# Fitting an antibody Fv to a SnoaL-like domain protein

The site on this SnoaL-like domain-containing protein posed a problem of mixed chemistry. Aromatic and methionine side chains lay among acids, arginines and glutamines, so a binder had to cover greasy surface while accommodating charges of both signs.

Target: MSAIDVALRFVDRINARDVDGMVALMSERHRFVDSGGEEHVGRERMRQGWEQYFRMVPDYRVEVDESFAAGSIVVLLGTARGTYSRDGTLRPEDAWSTPAAWRAAISGGCVEEWRVYADNEPIRQRMADGPP

Starting Fv: VH: EVQLQQSGAELVRPGALVKLSCKASGFKQKYLTIHWVKQRPEQGLEWIGRIESKSGSTIYDPKFQGKASITADTSSNTAYLQLSSLTSEDTAVYYCARLVDFMLLPRLPYWGQGTSVTVSS VL: DIQMTQSPASLSVSVGETVTITCRASENINFFVAWYQQKQGKSPQLLVYAASMLGDGVPSRFSGSGSGTQYSLKINSLQSEDFGNYYCQHQGYNTPWTFGGGTKLEIK

In silico complex, binder last:
């Protein structure tokens, strides 16, 4: 299974909001690197983080337009989108979209690192705005 | 290894001005967001405001508008809290704390040791 | 401004008991709540953020829960080192980041 196949499988689990499936593709010391460069390590931390993220953005979706690989490093280009949920409901005015890239480091058929390159300002604006 | 080191205790008179410092060291990030929190003797915690060191952007609790001024010097990795027109109500310990995000979930995992300010006549 | 009503104001409990401390927000804060422990003479220490996420190095006997306006911190099998003050804090993108009034936990 190629490095690209592993990375795209991880995206499929994200788009299914299947946290258990995502954790199954993580290495034991899996590292998440956010768009600000902050690093977070470990499967259980990431399980909790993704569970909470999907509560905040229940329709989160990664749309991959292009994928590239150099050895075990995969770069995905596309769009991140979703709707910020204030109370469990999804309102059109709370929808956001941003161009994004992801860098995945693959080792032993697992995702060792998932690194995000995206401008989070669109979703921060939704989070800061109260009900209209 | 990471730490927020705050300036020493202050004993000041009413009406004076004091400037407290919070020096960040050991963090990998060049720019930090620093929050300031007040705690009067045997009282709870009060959020004063915060500064983003890159932009200089500040937000204050309205209760501290005109009382507190937060600044930062990125070359020295130091944030400052200035308190003006001091009264006995300003007698407190003042903490700085560094914001860290995880998947857009904010937290304050790093705190300075606190600076005691005593306002007495 | 969002108000955080924390209860109880104090508790006196024995080692090994389970303790629950609650915070009610004056409006929906969508799980943006942190909990802190503060020992006398010391800085606050993060326990929980985002209602249920444990801070780094925090023992698993601590847990947070809640949604909307109702949040709680639970301490299972209380240890002697758990005595001190506990505070909730609203941490939403709307400011100010208001603290609850605090809970003093005394160990019998």

All structures and binding outcomes here were computed, and none was tested by experiment. The prefixes H: and L: mark the antibody's heavy and light chains, each numbered sequentially, and unprefixed residues belong to the target. A script chose the mutations, always applying them to the best design so far, which also served as the comparison.

## Glycine in place of H:Leu105

Glycine at this CDR-H3 position made a poorer predicted binder and was dropped. Leucine had rested against Gln52 and Met56, whereas glycine made no lasting contact. The antibody shifted, and H:Phe102 lost His40, Arg45 and Met46. A side chain here probably helped to seat the whole loop.

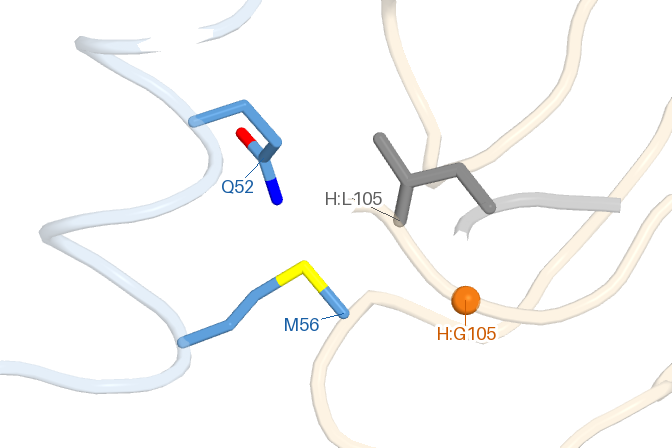
Glycine in place of H:Leu105 beside Gln52 and Met56, with the old side chain gray, the new residue orange and target residues blue. Each close-up shows one of several predicted models, with close polar atoms joined by dashes; the text follows the consensus of the predictions, so the two can differ.

## Glutamate in place of L:Asp56

Lengthening this CDR-L2 acid left predicted binding about the same. Both residues formed a salt bridge with Arg45, whose flexible side chain could apparently accommodate either length. Aspartate stayed.

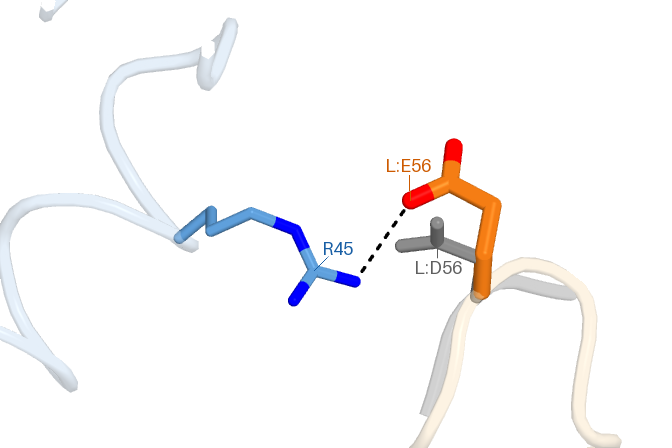
Glutamate in place of L:Asp56, with Arg45.

## Valine in place of L:Tyr93

Valine in CDR-L3 was expected to make little difference and was not kept. Tyrosine had covered Arg124, Met127 and Ala128, while valine reached only Met127. The ring's wider coverage seemed dispensable.

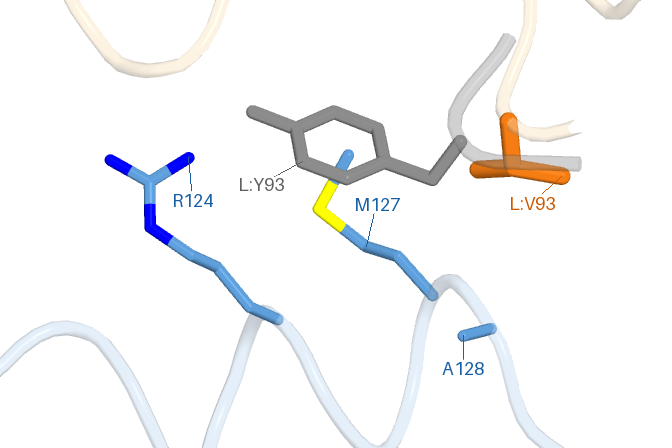
Valine in place of L:Tyr93, with Arg124, Met127 and Ala128.

## Glutamate in place of H:Asp101

This CDR-H3 mutation gave a better predicted binder and became the best design so far. Aspartate had only grazed Asp34, Glu38, His40 and Arg124. Glutamate formed a salt bridge with Arg124, suggesting that the extra methylene brought the same charge within reach of a partner.

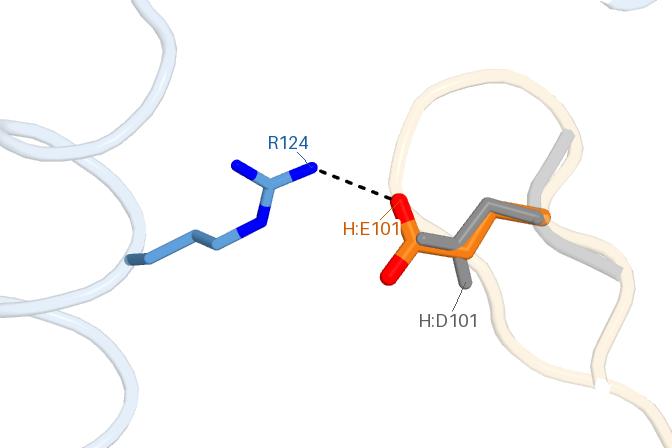
Glutamate in place of H:Asp101, with Arg124.

## Phenylalanine in place of H:Leu105

Phenylalanine was expected to help and was carried forward alongside H:Glu101. It lay against Gln52 and Met56, as leucine had. Elsewhere, H:Phe102 gained contact with Phe32, and the backbone of L:Ala50 hydrogen-bonded to Gln52. Taken with the glycine result, this suggested that hydrophobic bulk here settled the surrounding interface.

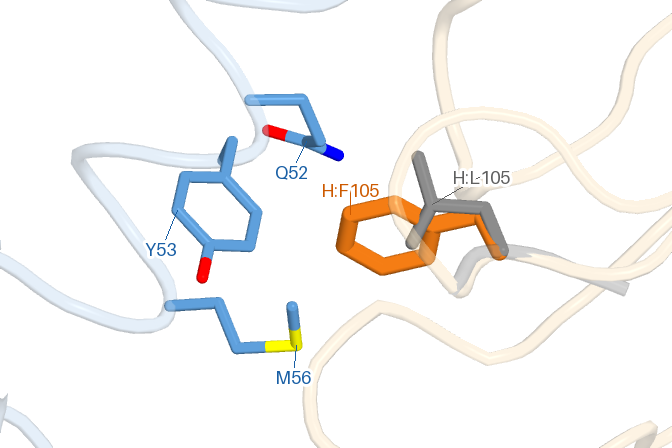
Phenylalanine in place of H:Leu105, with Gln52, Tyr53 and Met56.

## Proline in place of L:Gly92

Predicted binding hardly moved with proline in CDR-L3, so glycine remained. Neither residue held a contact with the target. Proline restricts the backbone, but the loop appeared to tolerate it, and H:Leu104 picked up Met56 without evident benefit.

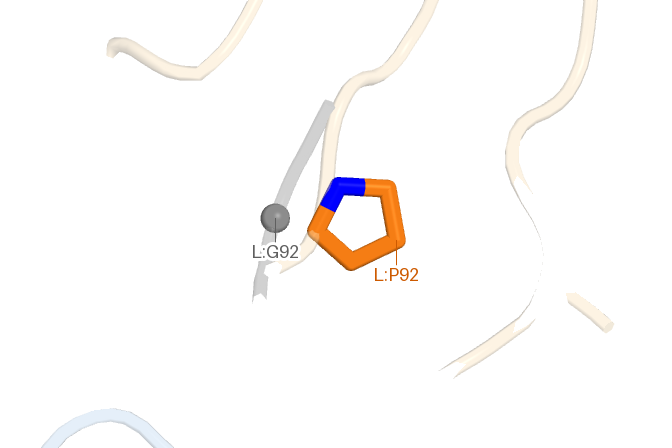
Proline in place of L:Gly92, with no target residue near enough to draw.

## Arginine in place of H:Val100

This CDR-H3 design was no better or poorer as a predicted binder and was set aside. Arginine preserved valine's packing against Glu38 and added a salt bridge to it, as did H:Arg107. However, H:Arg98 lost its own bridge to Glu38, and the backbone hydrogen bond from H:Glu101 to His40 disappeared. The gains and losses may have cancelled.

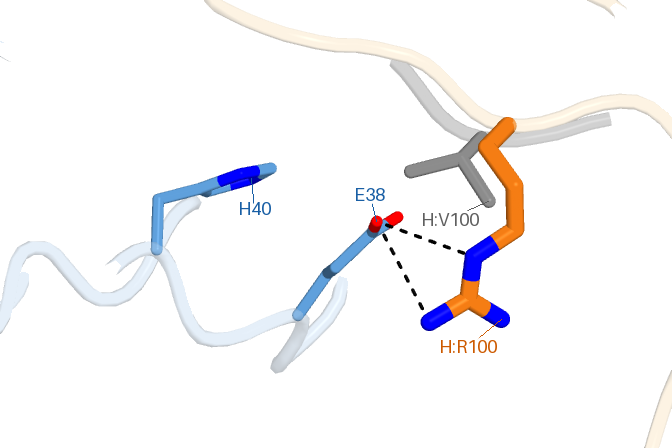
Arginine in place of H:Val100, with Glu38 and His40.

## Glycine in place of L:Asn30 and tyrosine in place of L:Phe31

Together these CDR-L1 mutations had little predicted effect, and neither was retained. Asparagine had hydrogen-bonded to Tyr84 and the Ser85 backbone and packed against Tyr84 and Arg86. Glycine merely brushed Arg86, and L:Asn28 exchanged a hydrogen bond to that residue's backbone for packing. Tyrosine kept phenylalanine's contacts with Gln52 and Arg55. The lost hydrogen bonds may have been worth little because water could replace them.

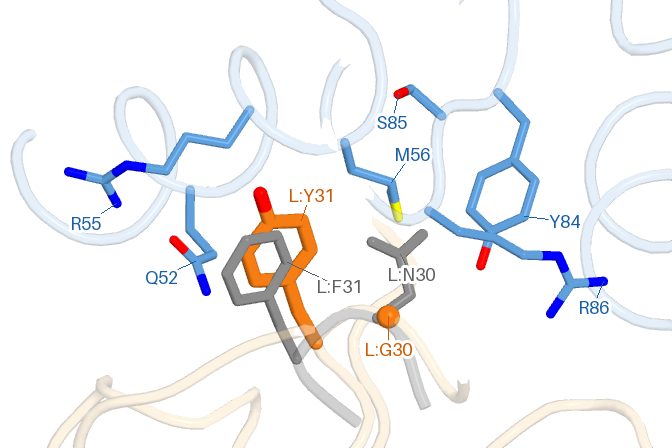
Glycine in place of L:Asn30 and tyrosine in place of L:Phe31, with Gln52, Arg55, Met56, Tyr84, Ser85 and Arg86.

## Phenylalanine in place of H:Leu104 and tyrosine in place of L:Asn30

The pair was expected to hurt and was discarded. In CDR-H3, phenylalanine kept leucine's contacts with Asn120, Ile123 and Met127 and added Tyr53, Met56 and Arg124, while L:Tyr93 lost Arg124. In CDR-L1, tyrosine gave up asparagine's hydrogen bonds and touched only Arg86. Since the glycine design had lost those bonds without penalty, crowding by either ring was plausible, but neither mutation was tried alone.

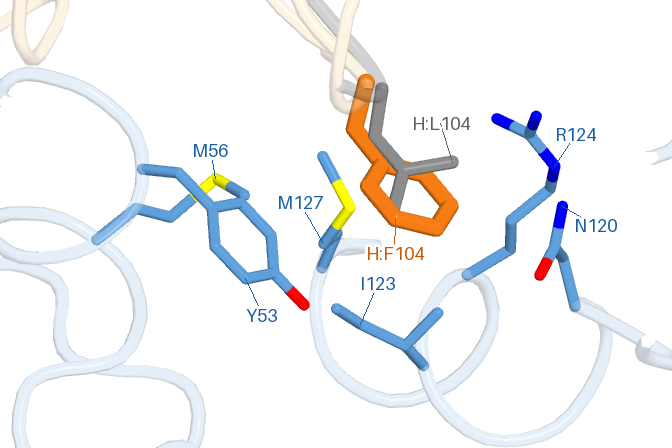
Phenylalanine in place of H:Leu104, with Tyr53, Met56, Asn120, Ile123, Arg124 and Met127.

## Isoleucine in place of L:Glu27

Removing this CDR-L1 charge was neutral for predicted binding, and glutamate stayed. It had only skimmed Pro131, and isoleucine found no stable partner. The position probably lay too far out to matter.

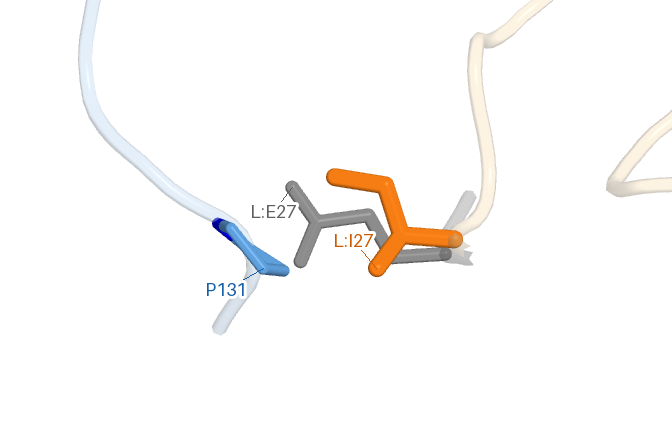
Isoleucine in place of L:Glu27, with Pro131.

## Leucine in place of H:Met103 and histidine in place of L:Tyr93

A better predicted binder resulted, and both mutations entered the best design so far. In CDR-H3, leucine occupied methionine's place against Phe32, Gly49, Trp50 and Tyr53. Histidine retained Met127 and Ala128 but let go of Arg124. H:Phe105 also reached Tyr53, and H:Arg107 no longer sat close to the like charge of Arg45. Leucine's less flexible side chain may have suited the aromatic pocket, although the pairing left the credit unassigned.

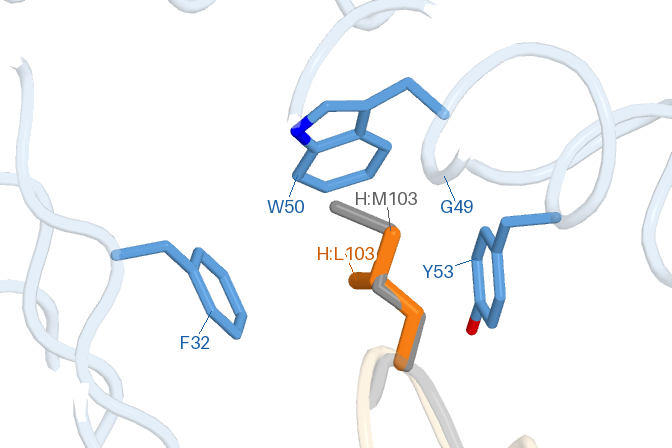
Leucine in place of H:Met103, with Phe32, Gly49, Trp50 and Tyr53.

## Tyrosine in place of L:Phe31

On its own, this mutation left the binding prediction essentially unchanged and was not adopted. Either ring lay against Gln52 and Arg55, and the hydroxyl found no new partner. This supported the inference that L:Asn30 had been dispensable in the earlier pairing with glycine.

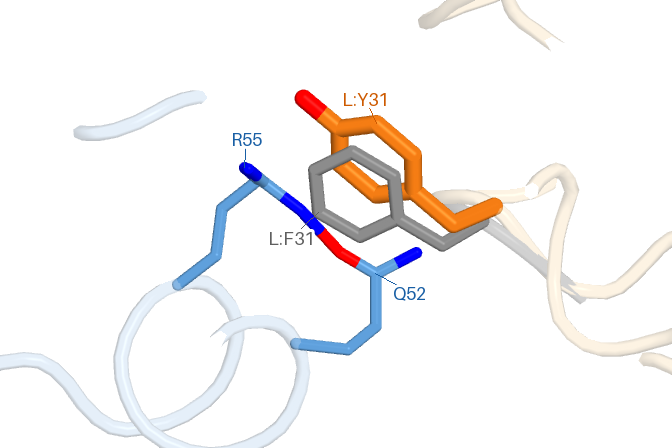
Tyrosine in place of L:Phe31, with Gln52 and Arg55.

## Leucine in place of H:Phe102

The smaller CDR-H3 side chain gave a comparable predicted binder, so phenylalanine remained. Leucine kept Phe32, His40, Arg45 and Met46 but lost Gly49. H:Leu104 gained Met56, and H:Arg107 again approached Arg45. Hydrophobic packing seemed sufficient here without an aromatic ring.

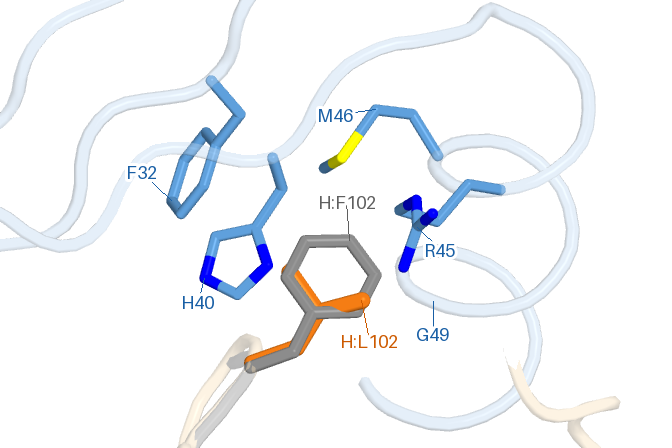
Leucine in place of H:Phe102, with Phe32, His40, Arg45, Met46 and Gly49.

## Glycine in place of L:Leu54

Deleting this CDR-L2 side chain was expected neither to help nor to hurt, and leucine stayed. The hydrogen bond to Gln48 came from the antibody's backbone and survived the mutation, which probably explained the tolerance.

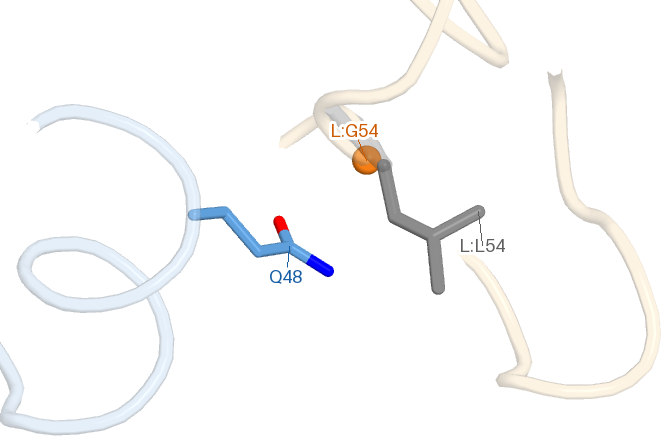
Glycine in place of L:Leu54, with Gln48.

## Alanine in place of H:Leu103

Alanine produced a poorer predicted binder and was not carried forward. Leucine's packing against Phe32, Gly49, Trp50 and Tyr53 vanished. A new backbone hydrogen bond to Asp34 and a contact between H:Leu104 and Arg124 did not compensate. A methyl group was probably too small for the pocket that methionine and leucine had filled.

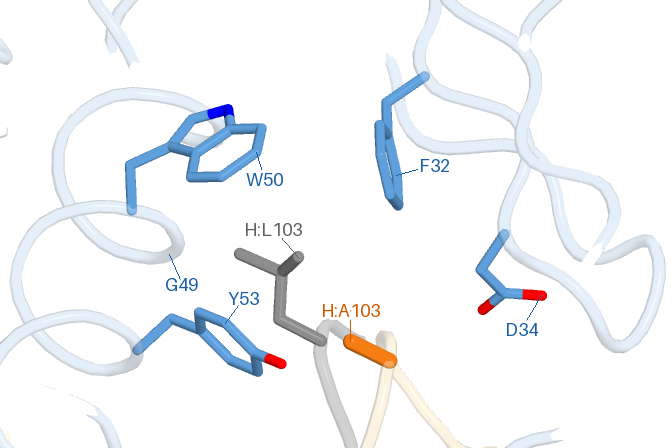
Alanine in place of H:Leu103, with Phe32, Asp34, Gly49, Trp50 and Tyr53.

## Lysine in place of H:Gln29 and tyrosine in place of L:His93

Predicted binding stayed roughly level, and neither mutation was kept. In CDR-H1, lysine traded glutamine's hydrogen bond to Glu38 for one to the Gly36 backbone and packed against both residues. Tyrosine regained Arg124, and L:Phe32 picked up Tyr84. The harmless return of tyrosine hinted that H:Leu103 had driven the earlier paired gain, though lysine could have masked a loss.

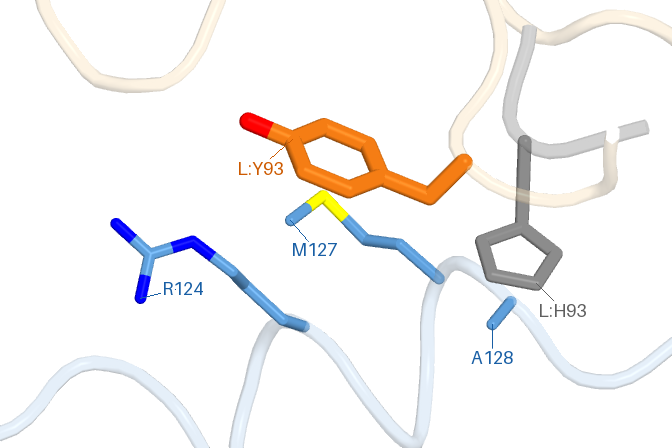
Tyrosine in place of L:His93, with Arg124, Met127 and Ala128.

## The resulting design

The best design overall carried H:Glu101, H:Leu103, H:Phe105 and L:His93. It was a far better predicted binder than the starting Fv, with a confidently modelled interface.

Final Fv: VH: EVQLQQSGAELVRPGALVKLSCKASGFKQKYLTIHWVKQRPEQGLEWIGRIESKSGSTIYDPKFQGKASITADTSSNTAYLQLSSLTSEDTAVYYCARLVEFLLFPRLPYWGQGTSVTVSS VL: DIQMTQSPASLSVSVGETVTITCRASENINFFVAWYQQKQGKSPQLLVYAASMLGDGVPSRFSGSGSGTQYSLKINSLQSEDFGNYYCQHQGHNTPWTFGGGTKLEIK

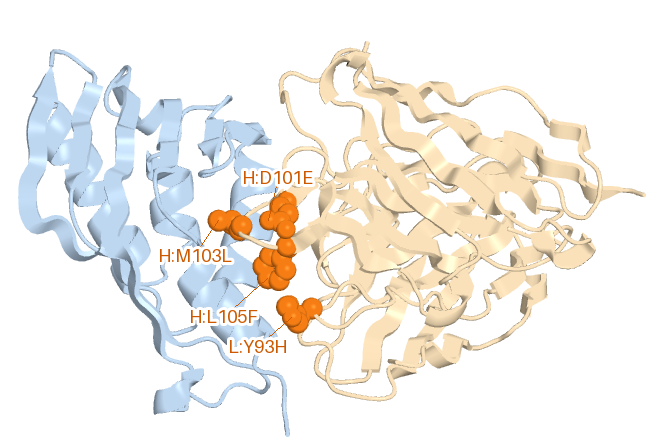
The final complex, with the target pale blue, the binder pale orange and side chains that differ from the start as orange spheres.

## What the predictions favored against this target

The predictions favored a hydrophobic CDR-H3 core bordered by matching charges. H:103 needed a substantial nonpolar side chain for the pocket of Phe32, Gly49, Trp50 and Tyr53, with leucine in the best design. H:105 did best with phenylalanine over Gln52, Tyr53 and Met56. H:102 accepted phenylalanine or leucine, and H:Leu104 covered Asn120 and Ile123. At H:101, glutamate was preferred to aspartate, apparently because it reached Arg124.

Around this core, Arg45 paired with either acid at L:56, and Glu38 paired with H:Arg98. Either phenylalanine or tyrosine served at L:31, while L:27, L:54, L:92 and L:93 tolerated the replacements tried.

The predictions argued against stripping the side chain from H:103 or H:105, and against combining phenylalanine at H:104 with tyrosine at L:30. Further positive charge near Glu38 brought no modelled gain, and new contacts were best judged alongside those they displaced.